# Fitting a nanobody to the helices of MobI

How does a binder grip a surface where greasy side chains sit among acidic ones? Covering methionine and leucine is generally favorable, but burying a nearby carboxylate strips away its water and can be costly without a polar partner. This helical site on the conjugative transfer protein MobI(A/C), from Gammaproteobacteria, posed that problem to a 120-residue nanobody.

Target sequence: MLAVEAQQEADMYWASHNLAREDASEDEQGRIGTRVRIVGKVSLSAEWYRNRFVSAAPNEKKLVFSTYIKKGKNLKYSMTNFKNEPQWARELIEQVESRYVMFRKRAAAISKVRRALCEYEKLLNRTHSDEV

Starting nanobody: ELQLVESGGGLVQAGGSLTVSCAASGRTSDILVMGWSRQAPGKERELVAGIDVNGFTLYADTVKGRFTISRDNAKNTLYLQMNSLKPEDTAMYYCAAALRISPGSSKIYWGQGTQVTVSG

Predicted starting complex, target first:
């Protein structure tokens, strides 16, 4: 359920981003993307990346290079990563990132519970083995 | 599949107020965000306001504090309340909706527009 909820936020980001970008001038184009992934089938990752569009030869399609934006150890990305984005994009990113923070908090809490249960099971199994 | 029909445009005096509406029909359950854009004669279309399914709103700087976007989910109707209208708000106002097609993919649908003219 957590992954589905986080993907829904990413989908809403892209819907809002594309709607705003549709009418934006070249200088007001948003360059920030987002994605939600499940790493190792268990870990939620909600990420931001920067797109750079590079012209190829005159009659060729533009190339896109995406660069991961580092979050660091905090639950929330620093908004300074997005200071060069247009105002509509900065507001949208901040809103979506606030919801991502809640998903990261929930994921961390779930991980703590899972670790505690694993440790309890190890202690229970050692107790049974020691009763020999 | 998704149809958007605007209404409520008209002539209003500067400083006045007007509400435009957008009725959505068809595949409305998959709408992720709705919005209003406007196009003045001889100018490019520009985003005015947007609202997502969670009620988060975005506004163009030129309308902040004067315009309010809202949505009635029961009626599938989007509203734009426009207060303190200025002659530069004169434009064709278009309703837009981004509809989920599949995870990570959406399509933008547009209405035909409603004219708002601010005199004076």
């Amino acid at each position: 359920m957590l992954a589905v909820e986080a993907q829904q936020e990413a989908d809403m980001y892209w819907a809002s981003h594309n709607l705003a970008r549709e009418d934006a001038s070249e200088d007001e184009q948003g360059r920030i993307g987002t994605r939600v992934r499940i790493v190792g089938k268990v870990s939620l990752s909600a990420e931001w990346y920067r797109n750079r569009f590079v012209s190829a030869a005159p009659n060729e399609k533009k190339l896109v290079f995406s660069t991961y934006i580092k979050k660091g150890k905090n639950l929330k990305y620093s908004m300074t990563n997005f200071k060069n984005e247009p105002q509509w994009a900065r507001e949208l990113i901040e809103q979506v990132e606030s919801r991502y923070v809640m998903f990261r908090k929930r994921a961390a809490a779930i991980s703590k519970v899972r670790r505690a249960l694993c440790e309890y099971e190890k202690l229970l199994n050692r107790t049974h083995s020691d009763e020999v | 599949e998704l149809q958007l029909v605007e209404s409520g445009g008209g002539l209003v005096q500067a400083g006045g107020s007007l509400t435009v509406s957008c009725a959505a029909s068809g595949r409305t359950s998959d709408i992720l965000v709705m919005g209003w854009s406007r196009q003045a004669p001889g100018k490019e279309r520009e985003l005015v306001a947007g609202i997502d399914v969670n009620g988060f709103t975005l506004y163009a700087d030129t309308v902040k504090g004067r315009f309010t976007i809202s949505r009635d989910n029961a009626k599938n109707t989007l509203y734009l309340q426009m207060n303190s209208l200025k002659p530069e708000d004169t434009a064709m106002y278009y309703c837009a909706a981004a509809l989920r097609i599949s995870p990570g993919s959406s399509k933008i649908y547009w209405g035909q527009g409603t004219q708002v003219t601010v005199s004076g």

All structures and binding changes here were computed by a model, and none was measured. Residues are numbered sequentially along each chain, without an antibody numbering scheme. A script chose the substitutions, always in the binder, and built each mutant on the best design so far, called the baseline.

## 1. V33->A

Binder V33, in CDR1, rested against target A15 and S16. Shortening it to alanine was expected to lower affinity for the target, so valine stayed.

The alanine only grazed target A15, S16 and L19, and target L19 traded its contact with binder W110 for one with binder A98. In this background, the missing methyl groups probably left the helix less snugly covered.

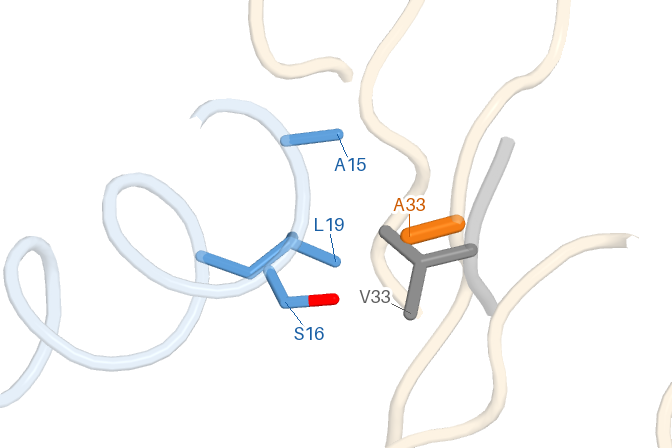
V33->A beside target A15, S16 and L19, with the old side chain in gray, the new one in orange and target residues in blue. Here and below, any dashes link polar atoms that lie close in one sampled model; the text goes by what most predictions agree on, which may be fewer bonds.

## 2. L32->K, V33->Y and G104->R

Binder L32 lay against target D11, M12 and A15, binder V33 met target A15 and S16, and the backbone of binder G104 hydrogen-bonded to target D11. Carrying these substitutions, the nanobody was predicted to be a far weaker binder than the baseline.

The model found no convincing way to dock it. Crowding by longer side chains is plausible, but no single substitution could be blamed.

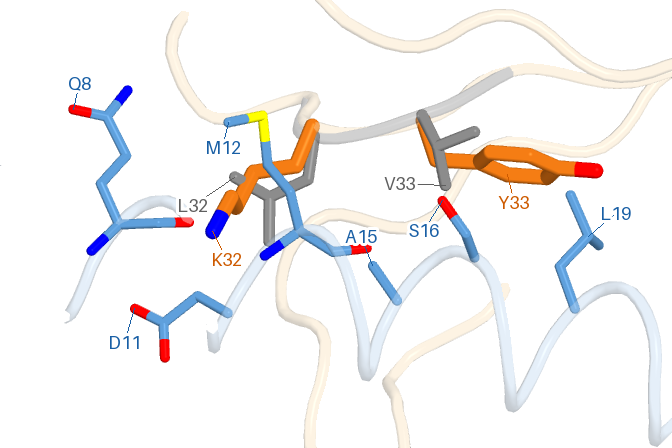
V33->Y and L32->K, laid onto the earlier design's pose, with target Q8, D11, M12, A15, S16 and L19.

## 3. S106->N

Binder S106, in CDR3, just brushed target A15. With asparagine swapped in, the nanobody ended up a stronger predicted binder and became the baseline.

Binder N106 hydrogen-bonded to target N18 and the backbone of target W14, while nestling against target A15 and N18. Its longer amide side chain apparently reached partners that serine could not, outweighing a lost contact between binder W110 and target L19.

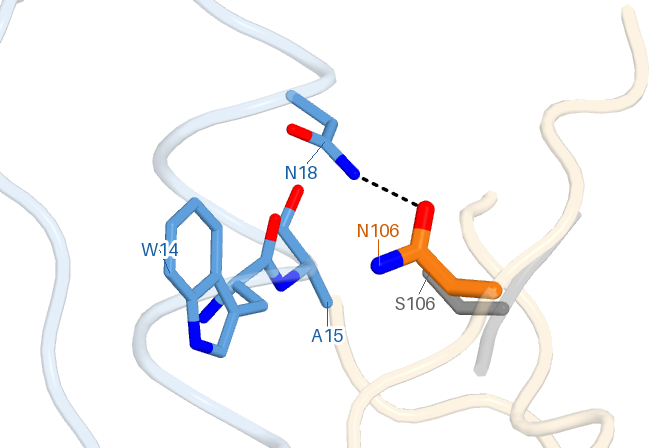
S106->N with target W14, A15 and N18.

## 4. L32->I, V33->A and N54->Y

Binder L32 touched target D11 and A15, binder V33 touched target A15 and S16, and binder N54, in CDR2, met target M12 and R99. In this model, replacing them appeared to leave the nanobody much worse at binding.

No reliable complex emerged, so contacts could not explain the drop. V33->A had been unfavorable alone, but its share here was unknown.

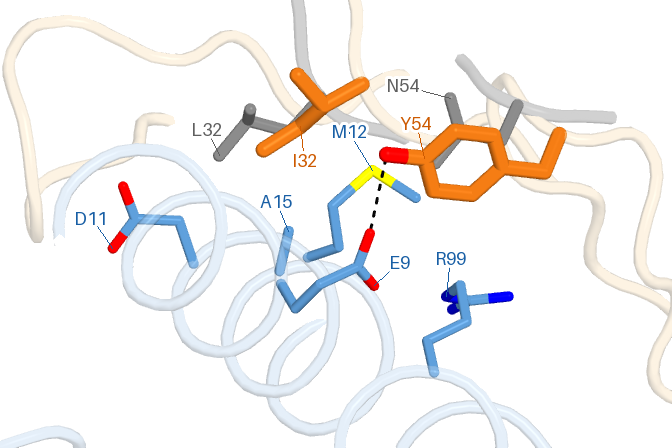
N54->Y and L32->I with target E9, D11, M12, A15 and R99.

## 5. F56->L, A96->F and G104->I

Binder F56, in CDR2, leaned on target L92 and Q95. In CDR3, A96 skimmed target L19 and G104 made its backbone hydrogen bond to target D11. Together, the substitutions were expected to lower affinity sharply.

Again the binding arrangement was uncertain. Enlarging two small residues may have disturbed the shape of CDR3, and the baseline remained mutant 3.

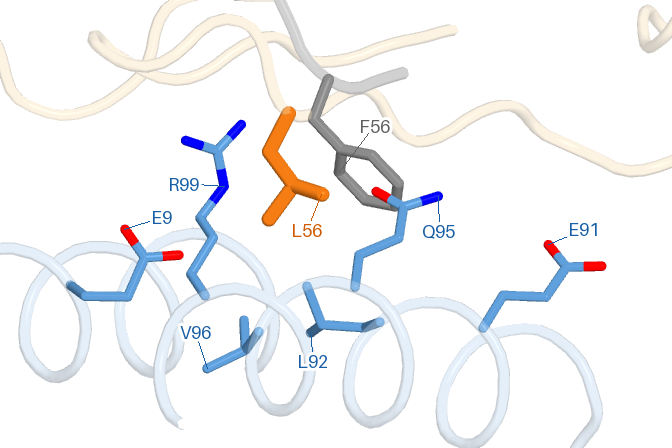
F56->L with target E9, E91, L92, Q95, V96 and R99.

## 6. D52->A and S102->G

Binder D52, in CDR2, sat against target M12, while S102, in CDR3, had no lasting target contact. Carrying both substitutions, the nanobody was probably a stronger binder, according to the model, and both were kept.

Binder A52 lightly touched target S16, binder G102 grazed target D11, and binder N54 lost its contact with target R99. These contacts hardly explain the gain. Removing a carboxylate beside methionine may have reduced the cost of shedding water, or glycine may have relaxed the loop.

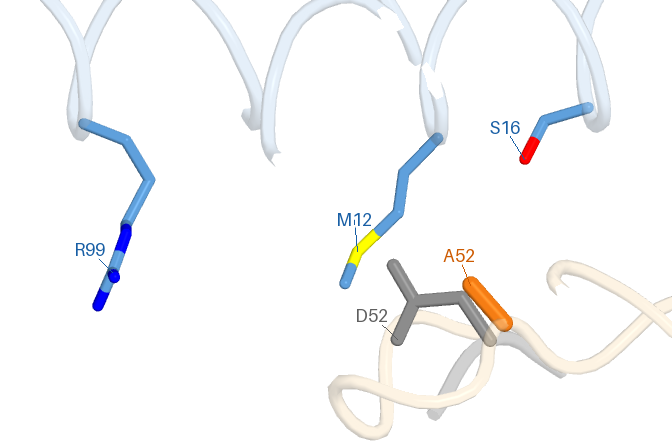
D52->A with target M12, S16 and R99.

## 7. R100->Y

Binder R100, in CDR3, formed a salt bridge with target D11. With tyrosine in its place, the nanobody ended up with about the same predicted affinity as the baseline, which stayed unchanged.

The tyrosine lay against target D11. Contact with its broad ring may have compensated for the salt bridge, since charge pairs exposed to water often contribute little.

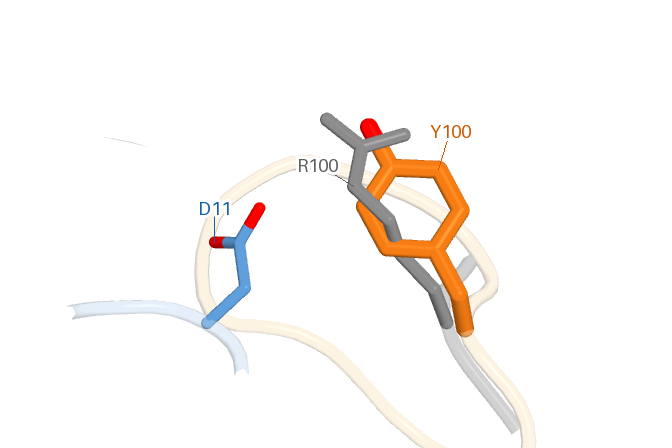
R100->Y with target D11.

## 8. V33->L and I108->M

Binder V33 contacted target A15 and S16, and I108, in CDR3, spanned target N18, L19 and E22. In this model, the pair of substitutions appeared to leave the nanobody worse at binding.

Binder L33 additionally reached target L19, as did binder L47, and binder R45 gained a salt bridge to target E22. However, binder M108 and W110 both lacked the earlier contact with target E22. That looser packing may have outweighed the additions, though neither substitution was tested alone.

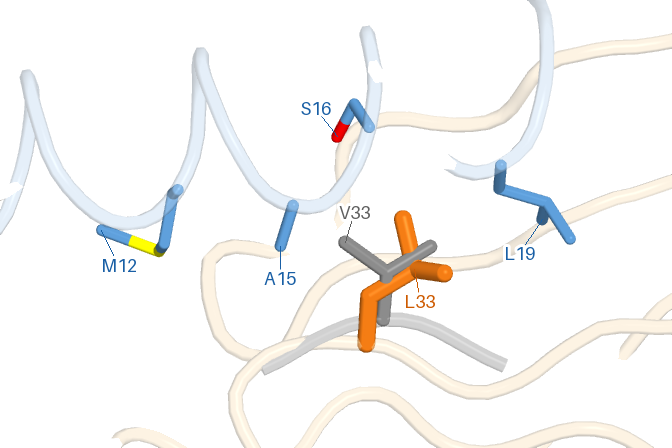
V33->L with target M12, A15, S16 and L19.

## 9. V33->A, V53->S and N54->R

Binder V33 covered target A15 and S16. Binder V53 and N54 both touched target M12, and the asparagine also hydrogen-bonded to target E9. This combination of substitutions was expected to lower affinity.

Binder A33 retained only target A15, and binder S53 scarcely reached target M12. Binder R54 formed a salt bridge with target E9 but came close to the positively charged target R99. Repulsion and poorer coverage of the methionine probably cost more than the bridge supplied.

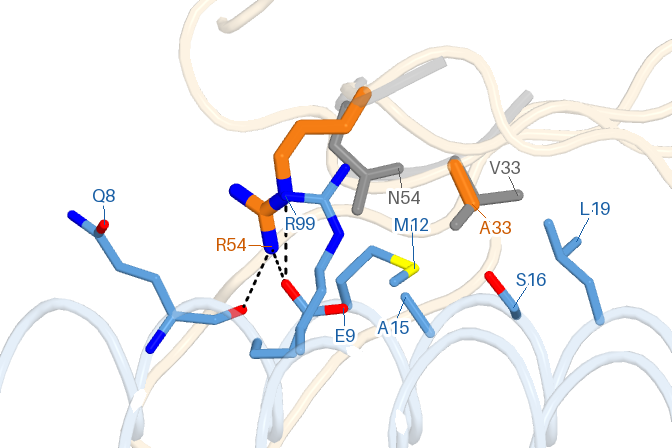
N54->R and V33->A with target Q8, E9, M12, A15, S16, L19 and R99.

## 10. P103->V

Binder P103, in CDR3, made glancing contact with target Q7 and D11. Carrying valine there, the nanobody was predicted to bind much like the baseline, so proline stayed.

The valine settled against target Q7, while binder V33 exchanged target S16 for L19. The added contact may have been too peripheral to matter.

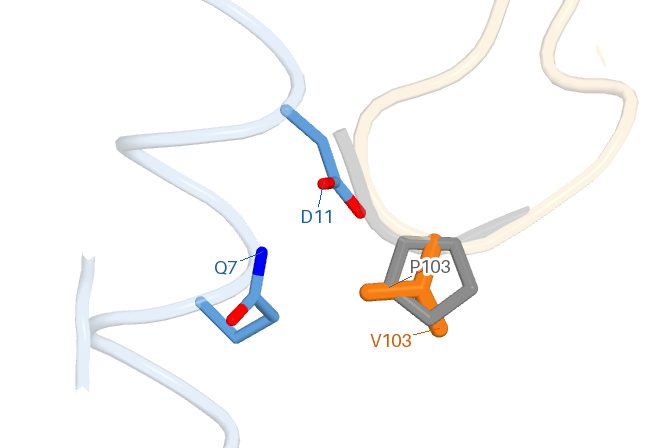
P103->V with target Q7 and D11.

## 11. G35->W

Binder G35, in CDR1, was only just in reach of target L19. With tryptophan swapped in, modelled binding ended up about level with the baseline, and glycine was retained.

The ring covered target L19, binder L32 gained target M12, and binder L47 gained target L19 and D23. Meanwhile, target D23 lost its hydrogen bond to binder S37 and its salt bridge to binder R45. The extra packing and the polar losses plausibly cancelled.

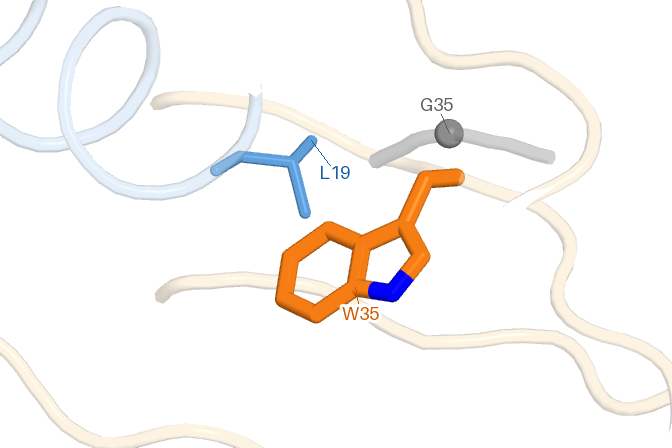
G35->W with target L19.

## 12. F56->H and L58->R

In CDR2, F56 rested on target Q95 and binder L58 on target E91. In this model, the substitutions appeared to leave the nanobody no better or worse at binding, and neither was kept.

Binder H56 only skimmed target Q95, and binder R58 lay against target W88 without forming a salt bridge to target E91. Binder R45 paired with target E22, and binder L47 reached target L19 and D23. Contacts seemed to be redistributed without net benefit.

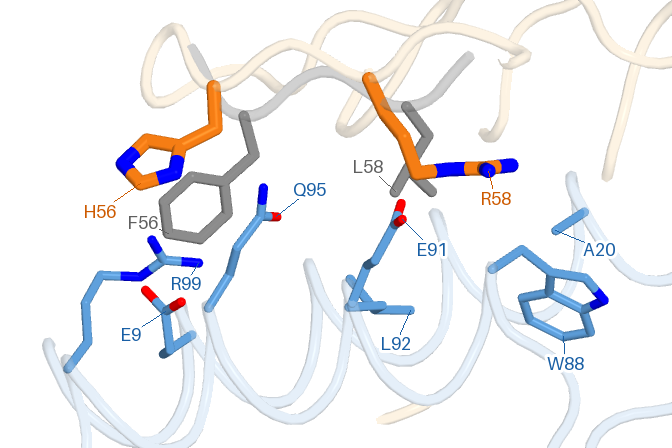
F56->H and L58->R with target E9, A20, W88, E91, L92, Q95 and R99.

## 13. V33->A, F56->V and R100->Y

Binder V33 touched target A15 and S16, binder F56 touched target Q95, and binder R100 paired with target D11. Together, the substitutions were expected to raise affinity, and all three entered the baseline.

Binder A33, V56 and Y100 sat against target A15, Q95 and D11, respectively. The backbone of binder T57 gained a hydrogen bond to target Q95, binder N54 regained target R99, and target M12 exchanged binder V53 for L32.

V33->A alone had been unfavorable and R100->Y neutral, which makes it tempting to credit F56->V, but that substitution was never isolated. The smaller side chains may jointly have let the nanobody seat differently.

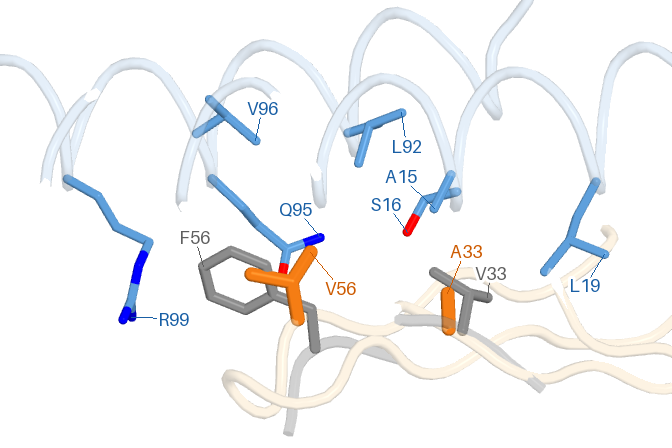
V33->A and F56->V with target A15, S16, L19, L92, Q95, V96 and R99.

## 14. A33->F, N54->R and G104->S

Binder A33 touched target A15. Binder N54 hydrogen-bonded to target E9 and met target M12 and R99, while the backbone of binder G104 bonded to target D11. Carrying these substitutions, the nanobody was probably a weaker binder than the baseline, by the model's estimate.

Binder F33 spread across target A15, S16 and L19. Binder S104 kept the backbone bond, hydrogen-bonded to target Q7 and touched target W14. But binder R54 made only faint contacts, and binder L32 and A98 lost target M12 and L19, respectively. Uncovering the methionine and losing the bond to target E9 may have outweighed the gains.

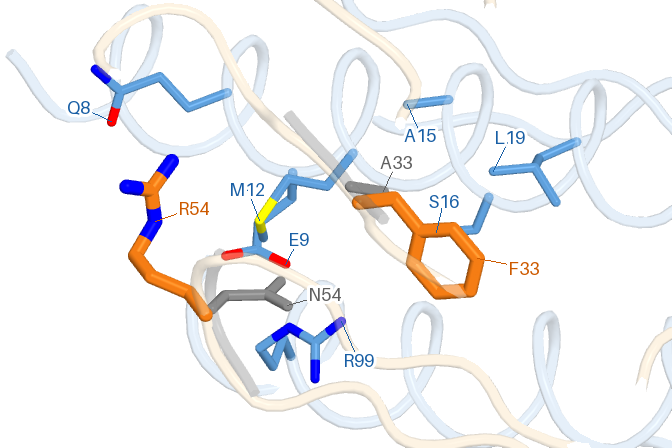
N54->R and A33->F with target Q8, E9, M12, A15, S16, L19 and R99.

## 15. V56->K and Y100->R

Binder V56 lay against target Q95, and binder Y100 against target D11. With lysine and arginine swapped in, the nanobody ended up a weaker predicted binder.

The lysine still touched target Q95, and the arginine restored the salt bridge to target D11. However, binder N54 lost target E9 and R99, and target M12 traded binder L32 for V53. Since arginine and tyrosine had earlier been interchangeable at position 100, lysine unsettling CDR2 is a reasonable but unproven explanation.

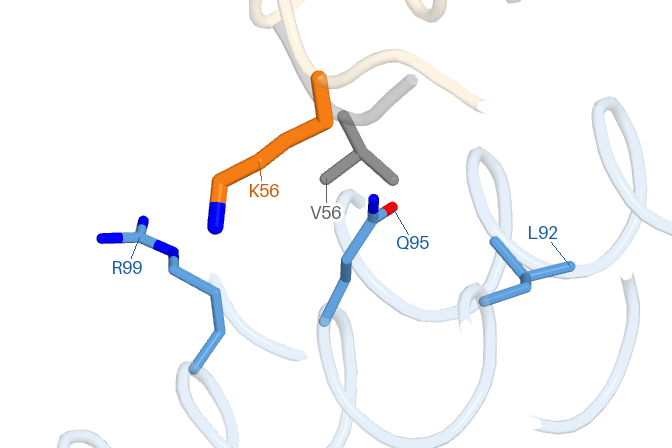
V56->K with target L92, Q95 and R99.

## 16. Y100->W and N106->W

Binder Y100 rested on target D11, while binder N106 hydrogen-bonded to target W14 and N18 and touched target A15. In this model, the two tryptophans appeared to leave the nanobody far worse at binding.

The mutant could not be placed reliably on the target. Tryptophan cannot reproduce asparagine's compact pairing of donor and acceptor, although bulk at either position might have contributed.

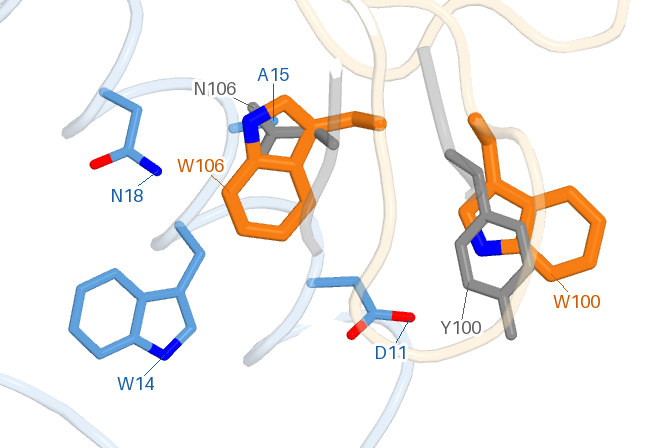
N106->W and Y100->W with target D11, W14, A15 and N18.

## 17. A52->P, G102->S and N106->S

Binder A52 brushed target M12 and S16, binder G102 grazed target D11, and binder N106 held target W14, A15 and N18. These substitutions were expected to lower affinity greatly.

Binder S106 kept only target A15, and binder S102 made no stable contact. Binder P52 pressed against target M12, but binder N54 lost target E9 and M12. Losing the hydrogen bonds at position 106 probably mattered, consistent with mutant 3, and proline may also have distorted CDR2.

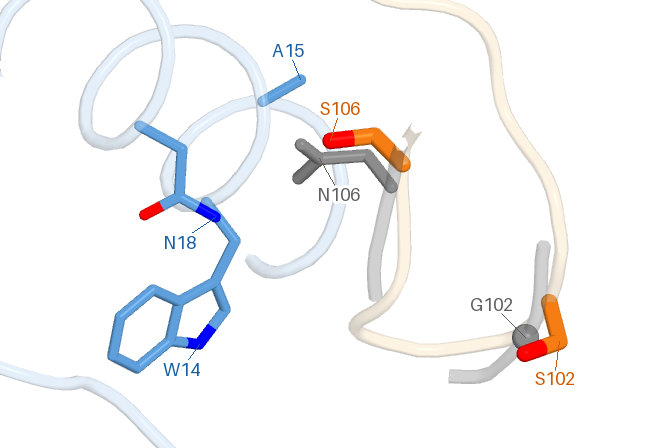
N106->S and G102->S with target W14, A15 and N18.

## The resulting design

Mutant 13 was the best design overall, predicted to bind far better than the starting nanobody and with a confidently modelled interface. It carried V33->A, D52->A, F56->V, R100->Y, S102->G and S106->N.

Final sequence: ELQLVESGGGLVQAGGSLTVSCAASGRTSDILAMGWSRQAPGKERELVAGIAVNGVTLYADTVKGRFTISRDNAKNTLYLQMNSLKPEDTAMYYCAAALYIGPGSNKIYWGQGTQVTVSG

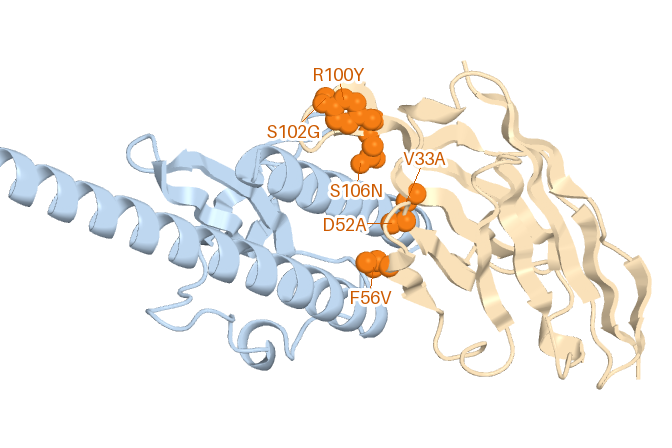
The whole final complex, with the target in pale blue, the binder in pale orange and side chains that differ from the start as orange spheres.

## What this target wants from a binder

The predictions favored compact nonpolar contacts interspersed with well-placed hydrogen bonds. The clearest preference was asparagine at binder position 106, bonding to target N18 and the backbone of target W14. Binder L32, A33, A98 and I108 covered the stretch around target M12, A15 and L19, while binder N54 bonded to target E9. Target D11 met the backbone of binder G104 and accepted either tyrosine or arginine at binder position 100.

Small residues at binder positions 52 and 102 were favored as a pair. Alanine at 33 was favored only alongside binder V56 and Y100, an arrangement in which binder T57 bonded to target Q95. The framework supplied further polar partners, S37 and R45 for target D23 and K64 for target E91, though these were never substituted.

The predictions disfavored combinations that placed positive charge at binder positions 54 or 56, near target R99, enlarged position 33 beyond valine, or replaced binder N106 or G104. Extra contacts and salt bridges were not enough in themselves, especially when they displaced existing hydrogen bonds or left target M12 less covered.